One glutamate stood out on the target, an MmcQ/YjbR family DNA-binding protein from the Terrabacteria group. It lay on a strongly acidic helix and paired with two arginines of the starting nanobody at once.

Target sequence: MGADTAAADVPALLERVRAECLALPEATERLSHGSPSFFVRKMFLTWVDDHHGDGNTGFWCAAPPGAQTALLAEDPERFFHPPYVGGRGWLGVRLVLASGRAPDWDEITELIEDAYRTVAPAKLVRALDER

Starting nanobody: DVQLVESGGGLVQPGGSLRLSCAASGRSFKYRGYGWFRQAPGKAREFVVAIDRSDNTEDAVSLEGRFTISRDNAKNTVYLQINSLRPEDTAVYYCASARSILIEDFSLVDNYLYWGQGTLVTVSS

Predicted structure:
């Protein structure tokens, strides 16, 4: 296990995702099927931790057309087709990787913002983009 | 917020070459694509060339391969190499950052979110 023998700090990962989601204009949080989930009128991201025993810790998020397919091909360790919403093009994102790679938070911020842009009304997308 | 600053424009002779730079700041550079567009006096802004997050490139067919995009993630910089310059290449050249992590059509202005101020290239006639 080398230098990465400590268990991932899952509460810290969730807290960071939560903070980034809630920083977006008019974003709210509520539970959906027991999981922290984030909305701008509609859900754009839901936290997942070992959903039905699948071993994934991270989130499912809305994604622009074609992004699911492209990102899965690019890095199947980090990205996956989530259940239920995957048929609508949503993206699964793993934050705890078997390889021990740490999350790339700059990329994750971009993914969260794109998820928001996919769902939010145009006025709010403009408010985000003009910040 | 992403800020883009183009540089390297100027006056050049026909047949010459020029390299434009686009310095990006504010946020993550490597996770999005970038495009170069140009606008000649009295014309609409037109697509020149783009590069996606995986370094795949696409150029406007009408420009006959004379325009090449590249990027340097360590310097947060996108480049445009222009070869075999012609008077009709005279225009303001703009660097643009993709609206999302994936661009479906690189040629559409609406698929880009952040734009630089532009840099003028003048090719003597």
């Amino acid at each position: 296990m080398g230098a990465d023998t400590a268990a991932a700090d899952v509460p810290a990962l969730l807290e960071r995702v939560r903070a980034e989601c809630l920083a977006l204009p008019e974003a709210t949080e509520r539970l959906s099927h027991g999981s922290p989930s984030f909305f701008v009128r509609k859900m754009f991201l839901t936290w997942v931790d070992d959903h039905h025993g699948d071993g994934n810790t991270g989130f499912w998020c809305a994604a622009p057309p074609g992004a699911q397919t492209a990102l899965l091909a690019e890095d199947p360790e980090r990205f996956f087709h989530p259940p239920y919403v995957g048929g609508r093009g949503w993206l699964g994102v793993r934050l705890v990787l078997a390889s021990g790679r740490a999350p790339d938070w700059d990329e994750i911020t971009e993914l969260i913002e794109d998820a928001y842009r996919t769902v939010a009304p145009a006025k709010l997308v403009r408010a985000l983009d003009e910040r | 917020d992403v800020q883009l600053v183009e540089s390297g424009g100027g006056l050049v002779q026909p047949g010459g070459s020029l390299r434009l730079s686009c310095a990006a700041s504010g946020r993550s550079f490597k996770y999005r694509g970038y495009g170069w567009f140009r606008q000649a006096p009295g014309k609409a802004r037109e697509f020149v060339v783009a590069i996606d997050r995986s370094d795949n490139t696409e150029d406007a067919v009408s420009l006959e391969g004379r325009f090449t995009i590249s990027r340097d993630n360590a310097k947060n910089t996108v480049y445009l190499q222009i070869n075999s310059l012609r008077p009709e290449d005279t225009a303001v050249y703009y660097c643009a950052s993709a609206r999302s992590i994936l661009i479906e059509d690189f040629s559409l202005v609406d698929n880009y979110l952040y734009w630089g101020q532009g840099t003028l290239v003048t090719v003597s006639s």

All structures were computed, and each effect reflects a model's rating of the interface rather than a measurement. Numbering ran sequentially along each chain, with no antibody scheme.

That glutamate, Glu110, shared its helical stretch with Asp106, Glu107, Leu111, Glu113, Asp114 and Arg117. Beside it, the target offered a less polar patch running from a loop (Pro64, Pro65, Gly66) into another helix (Ala67, Ala70, Leu71). Each mutant was compared with its parent, the best design up to then.

Ile101 to Leu, in the binder's CDR3, left predicted binding about the same. Both isomers packed on target Leu111 and made a backbone hydrogen bond to Asp114. Leucine also reached Glu110, while elsewhere binder Ser54 gained a hydrogen bond to target Glu74 and binder Leu102 lost touch with target Ala67. The parent was kept.

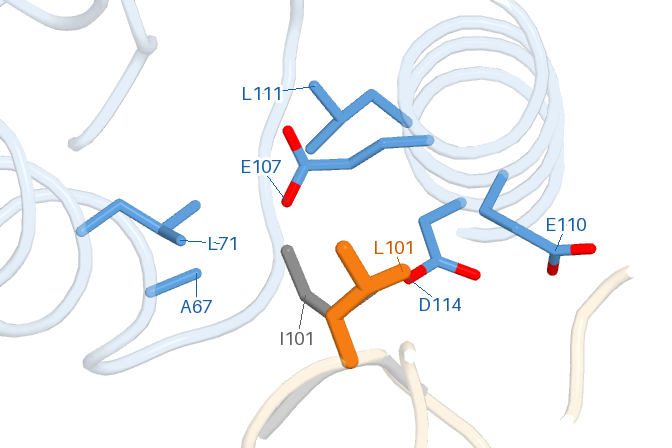
Ile101 to Leu near target Glu110, Leu111 and Asp114, with the old side chain gray, the new one orange and target residues blue. In every panel, a dashed line is a polar contact in that particular model; the discussion ignores those that don't recur across predictions.

Tyr114 to Ile, late in CDR3, gave a predicted loss. The tyrosine had only grazed target Asp129, yet the mutant could not be placed with confidence. So light a contact did not explain the result; the ring may have supported the loop's shape.

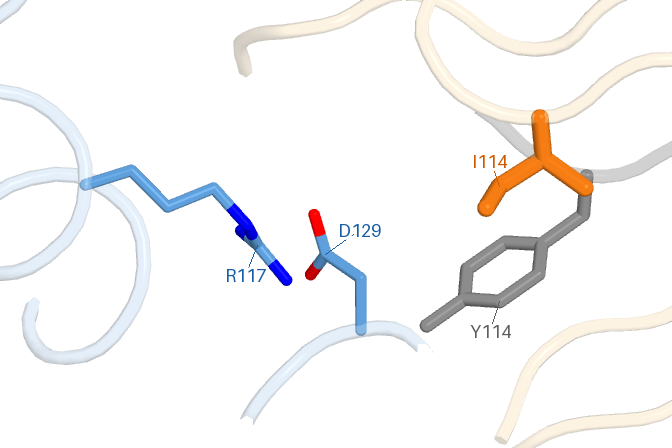
Tyr114 to Ile near target Arg117 and Asp129.

With Arg53 to Asn in CDR2, the nanobody was predicted to bind worse. The arginine had formed salt bridges with target Glu74 and Glu107, linking two helices. Asparagine, short and neutral, presumably could not replace them, and no reliable pose emerged.

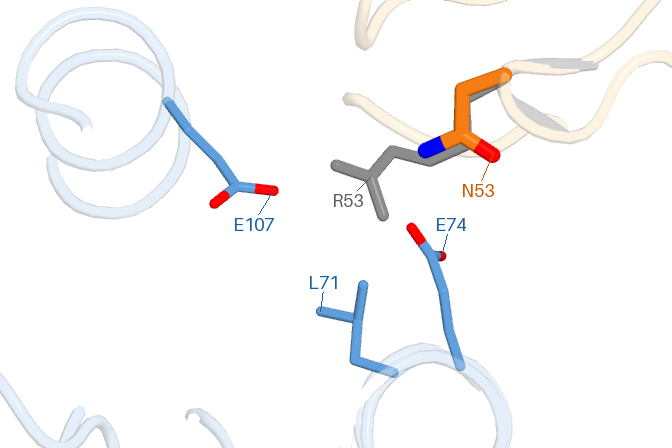
Arg53 to Asn, laid onto the parent's pose, near target Leu71, Glu74 and Glu107.

Arg27 to Tyr and Tyr31 to Gly in CDR1, with Ile101 to Val in CDR3, brought a large predicted loss. Arg27 had paired with target Glu110 and Glu113, while Tyr31 had hydrogen-bonded to target Asp104 and rested against it, Asp106 and Glu107. The mutant, whose placement was uncertain, gave up a charge, a ring and some bulk against target Leu111 together, so no single substitution could be blamed.

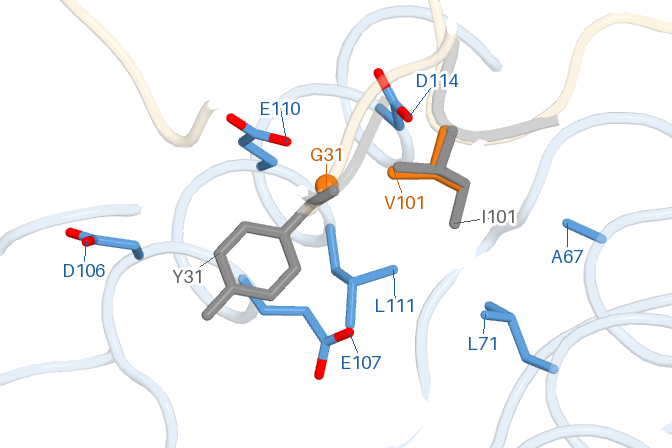
Ile101 to Val and Tyr31 to Gly near target Asp106, Glu107, Leu111 and Asp114.

Leu102 to Ile in CDR3 produced a large predicted gain. Leucine had lain against target Ala67 and Ala70; isoleucine kept both and added Leu71, and neighbouring binder Ile101 now packed on target Glu110. Branching closer to the backbone probably fitted this shallow hydrophobic patch better, at no change in size. This mutant became the parent.

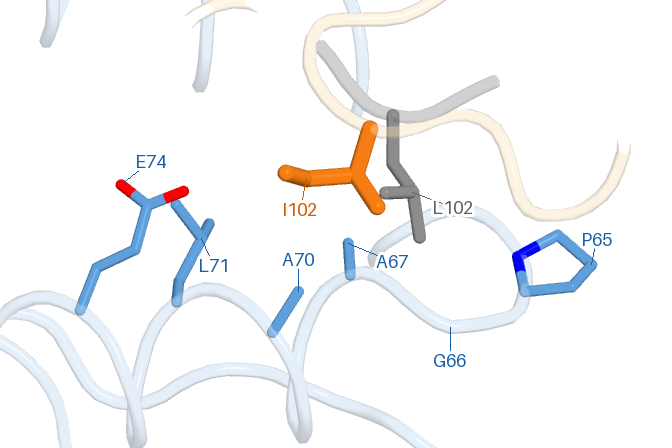
Leu102 to Ile near target Ala67, Ala70 and Leu71.

A CDR3 mutant combining Ser100 to Phe, Ile101 to Leu and Glu104 to Gln was predicted to bind better. Serine had touched only target Pro64, whereas the phenylalanine ring also covered Asp114 and Arg117. Leu101 kept the isoleucine's contacts, and Gln104 lay on target Pro65 and Gly66 as the glutamate had, without bringing a negative charge to an acidic target. The ring's wider reach was a plausible cause, but it was never tested alone. All three substitutions passed into the new parent.

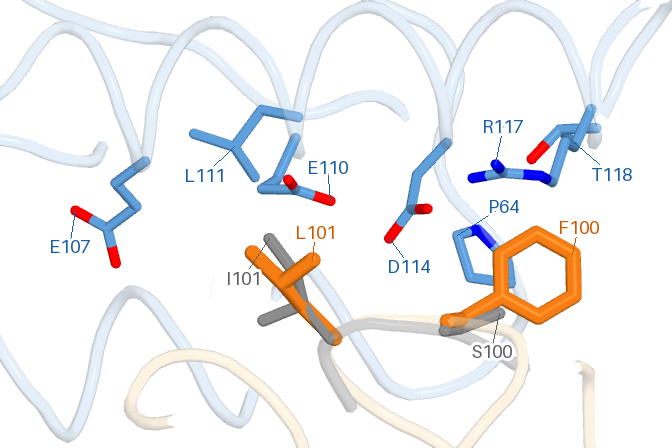
Ile101 to Leu and Ser100 to Phe near target Pro64, Leu111, Asp114 and Arg117.

Changing the binder's Asp110 to Glu, in CDR3, had no clear predicted effect. Neither acid held a steady contact with the target, and the substitution was dropped.

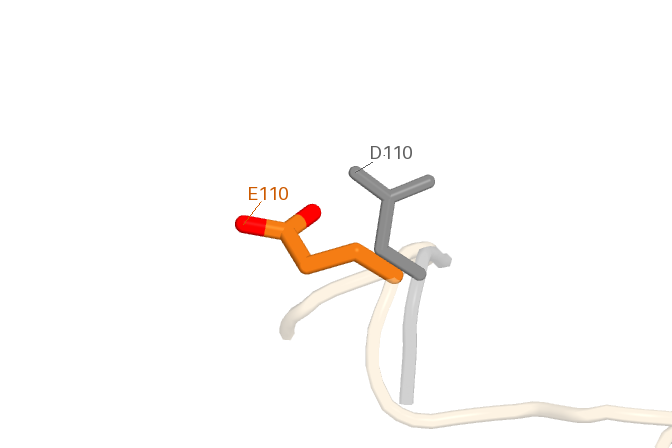
Binder Asp110 to Glu, with no target residue close enough to draw.

Ser28 to Gly in CDR1, together with Ile103 to Val and Asp105 to Asn in CDR3, came out level with the parent in predicted binding. Ser28 had packed on target Glu110 and hydrogen-bonded to it, and glycine only brushed it. The two CDR3 positions stayed clear of steady contact. The parent stood.

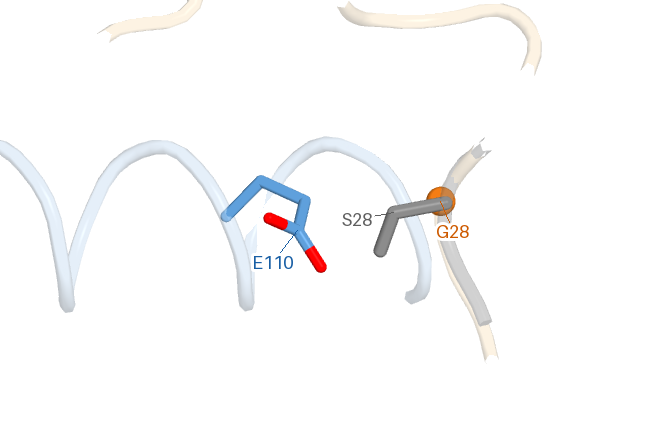
Ser28 to Gly, from the mutant with Val103 and Asn105, near target Glu110.

Ser28 to Gly alone was likewise neutral in the prediction and was not kept. The hydroxyl's bond to target Glu110 seemed dispensable, perhaps because binder Arg27 and Arg32 already engaged that carboxylate.

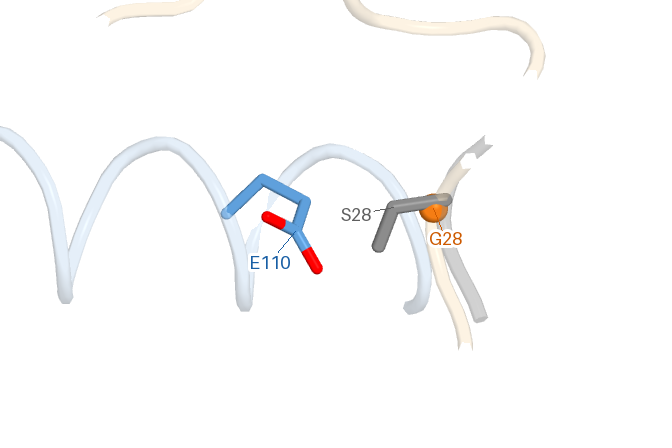
Ser28 to Gly as a single substitution near target Glu110.

Combining Ser28 to Gly and Asp105 to Asn with Glu58 to Asp in CDR2 gave neither a predicted gain nor a loss. The serine's hydrogen bond again disappeared, and positions 58 and 105 had no lasting partner on the target before or after. Nothing was carried forward.

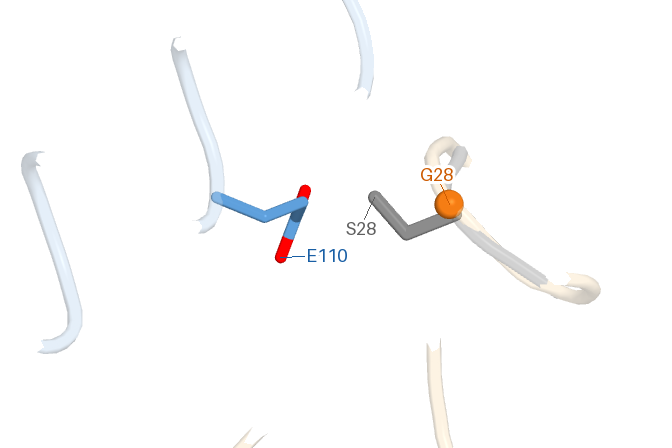
Ser28 to Gly, from the mutant with Asp58 and Asn105, near target Glu110.

When Asn56 to Ser in CDR2 accompanied Ser28 to Gly and Asp105 to Asn, predicted binding again held steady. Neither asparagine nor serine at 56 engaged the target consistently, and the other two positions behaved as before. The parent remained.

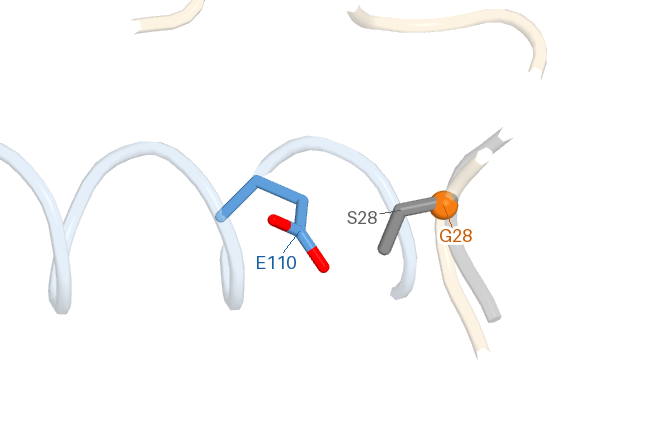
Ser28 to Gly, from the mutant with Ser56 and Asn105, near target Glu110.

Ser54 to His in CDR2, with Ile102 to Gly and Tyr114 to Arg in CDR3, resulted in a predicted loss. Histidine kept the serine's hydrogen bond to target Glu74 and added packing there. Arginine kept the bond that Tyr114 by now made to the backbone of target Asp129 and added a salt bridge to that residue, but sat near the like charge of Arg117. Glycine only skimmed the patch that isoleucine had filled. Binder Phe100, Gln104 and Leu113 also lost their packing on target Arg117, Pro65 and Asp129, respectively. Emptying the hydrophobic patch may have outweighed the new contacts, though the three effects could not be separated.

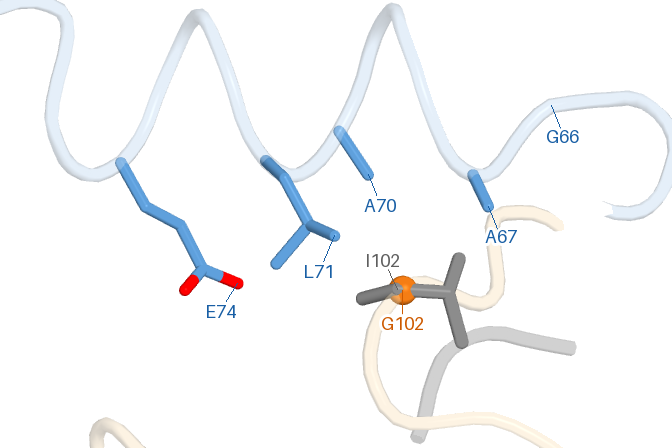
Ile102 to Gly near target Gly66, Ala67, Ala70 and Leu71.

Gly33 to Pro in CDR1, Asn56 to Ser and binder Asp110 to Glu together made little predicted difference and were set aside. None of these positions held the target steadily. Elsewhere, the hydrogen bonds from binder Ser28 to target Glu110 and from binder Tyr114 to target Asp129 vanished, suggesting that neither was essential.

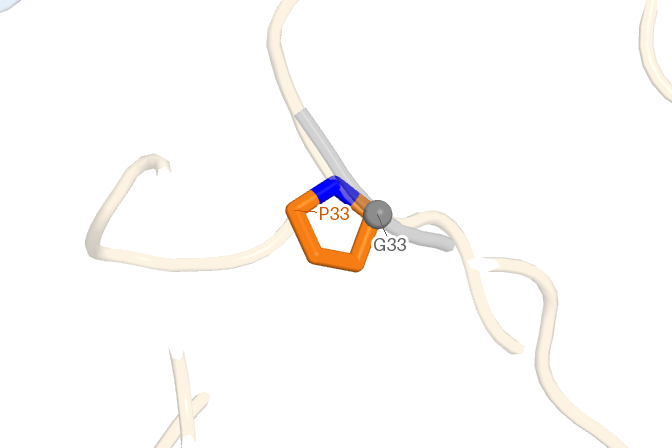
Gly33 to Pro, with no target residue close enough to draw.

Asp52 to Ser in CDR2 was predicted to bind about as well as the parent, which was retained. Neither side chain had a stable target contact, and binder Gln104 slipped off target Gly66 at no evident cost.

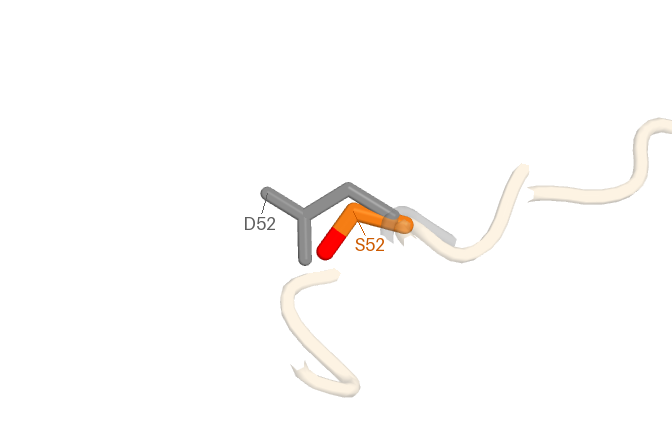
Asp52 to Ser, with no target residue close enough to draw.

For Arg32 to Ile in CDR1, the result was a large predicted loss. Arginine had bridged target Glu110 and Asp114 despite the nearby positive Arg117, while isoleucine made no steady contact. A long, positive side chain apparently suited this pair of carboxylates far better than a short hydrophobic one.

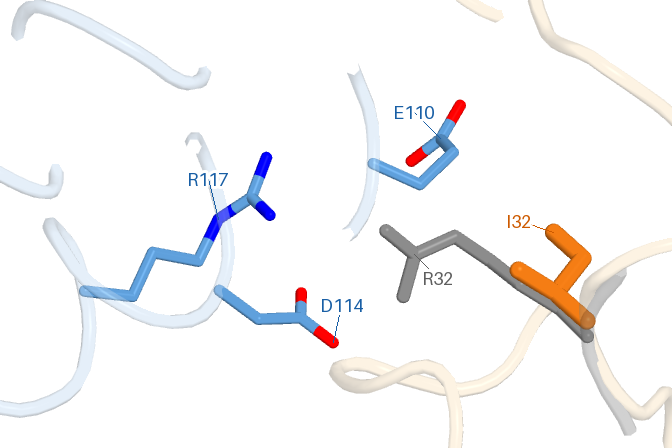
Arg32 to Ile near target Glu110, Asp114 and Arg117.

Glu58 to Asp on its own left the prediction essentially unchanged and was not adopted. Both acids lacked a consistent target contact, so shortening the side chain probably had little to disturb.

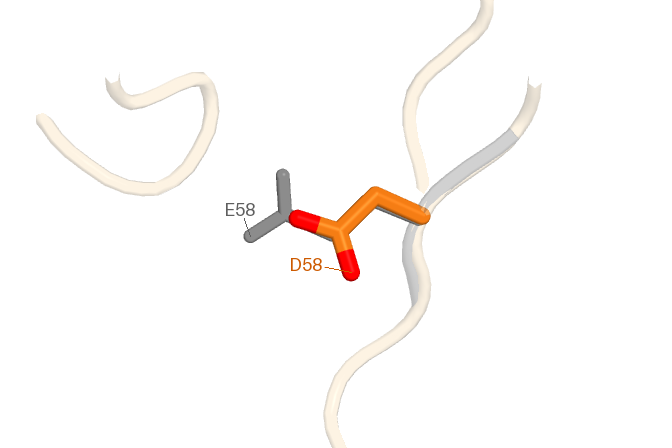
Glu58 to Asp, with no target residue close enough to draw.

The best design overall carried Ser100 to Phe, Ile101 to Leu, Leu102 to Ile and Glu104 to Gln, all in CDR3. It was predicted to bind far better than the starting nanobody, with a confidently modelled interface.

Final nanobody: DVQLVESGGGLVQPGGSLRLSCAASGRSFKYRGYGWFRQAPGKAREFVVAIDRSDNTEDAVSLEGRFTISRDNAKNTVYLQINSLRPEDTAVYYCASARFLIIQDFSLVDNYLYWGQGTLVTVSS

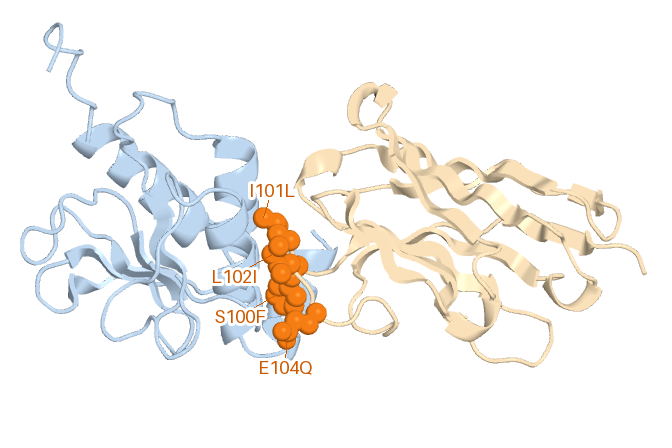
The final complex, with the target pale blue, the binder pale orange and side chains that differ from the start as orange spheres.

The predictions favored a binder that met this target's acids with long, positive side chains: Arg32 against Glu110 and Asp114, and Arg53 against Glu74 and Glu107. Binder Arg27 and Tyr31 also lined the acidic surface, though they were only changed as part of a group. In CDR3, the clearest preference was for isoleucine at 102, on target Ala67, Ala70 and Leu71. Either leucine or isoleucine served at 101 against target Leu111, and the favored combination included an aromatic ring at 100 and a neutral glutamine at 104 beside the target's prolines.

The predictions argued against shorter, uncharged replacements for binder Arg32 or Arg53, against isoleucine in place of Tyr114 and, less directly, against glycine at 102. Removing the Ser28 hydroxyl or altering residues without steady target contacts offered no predicted benefit.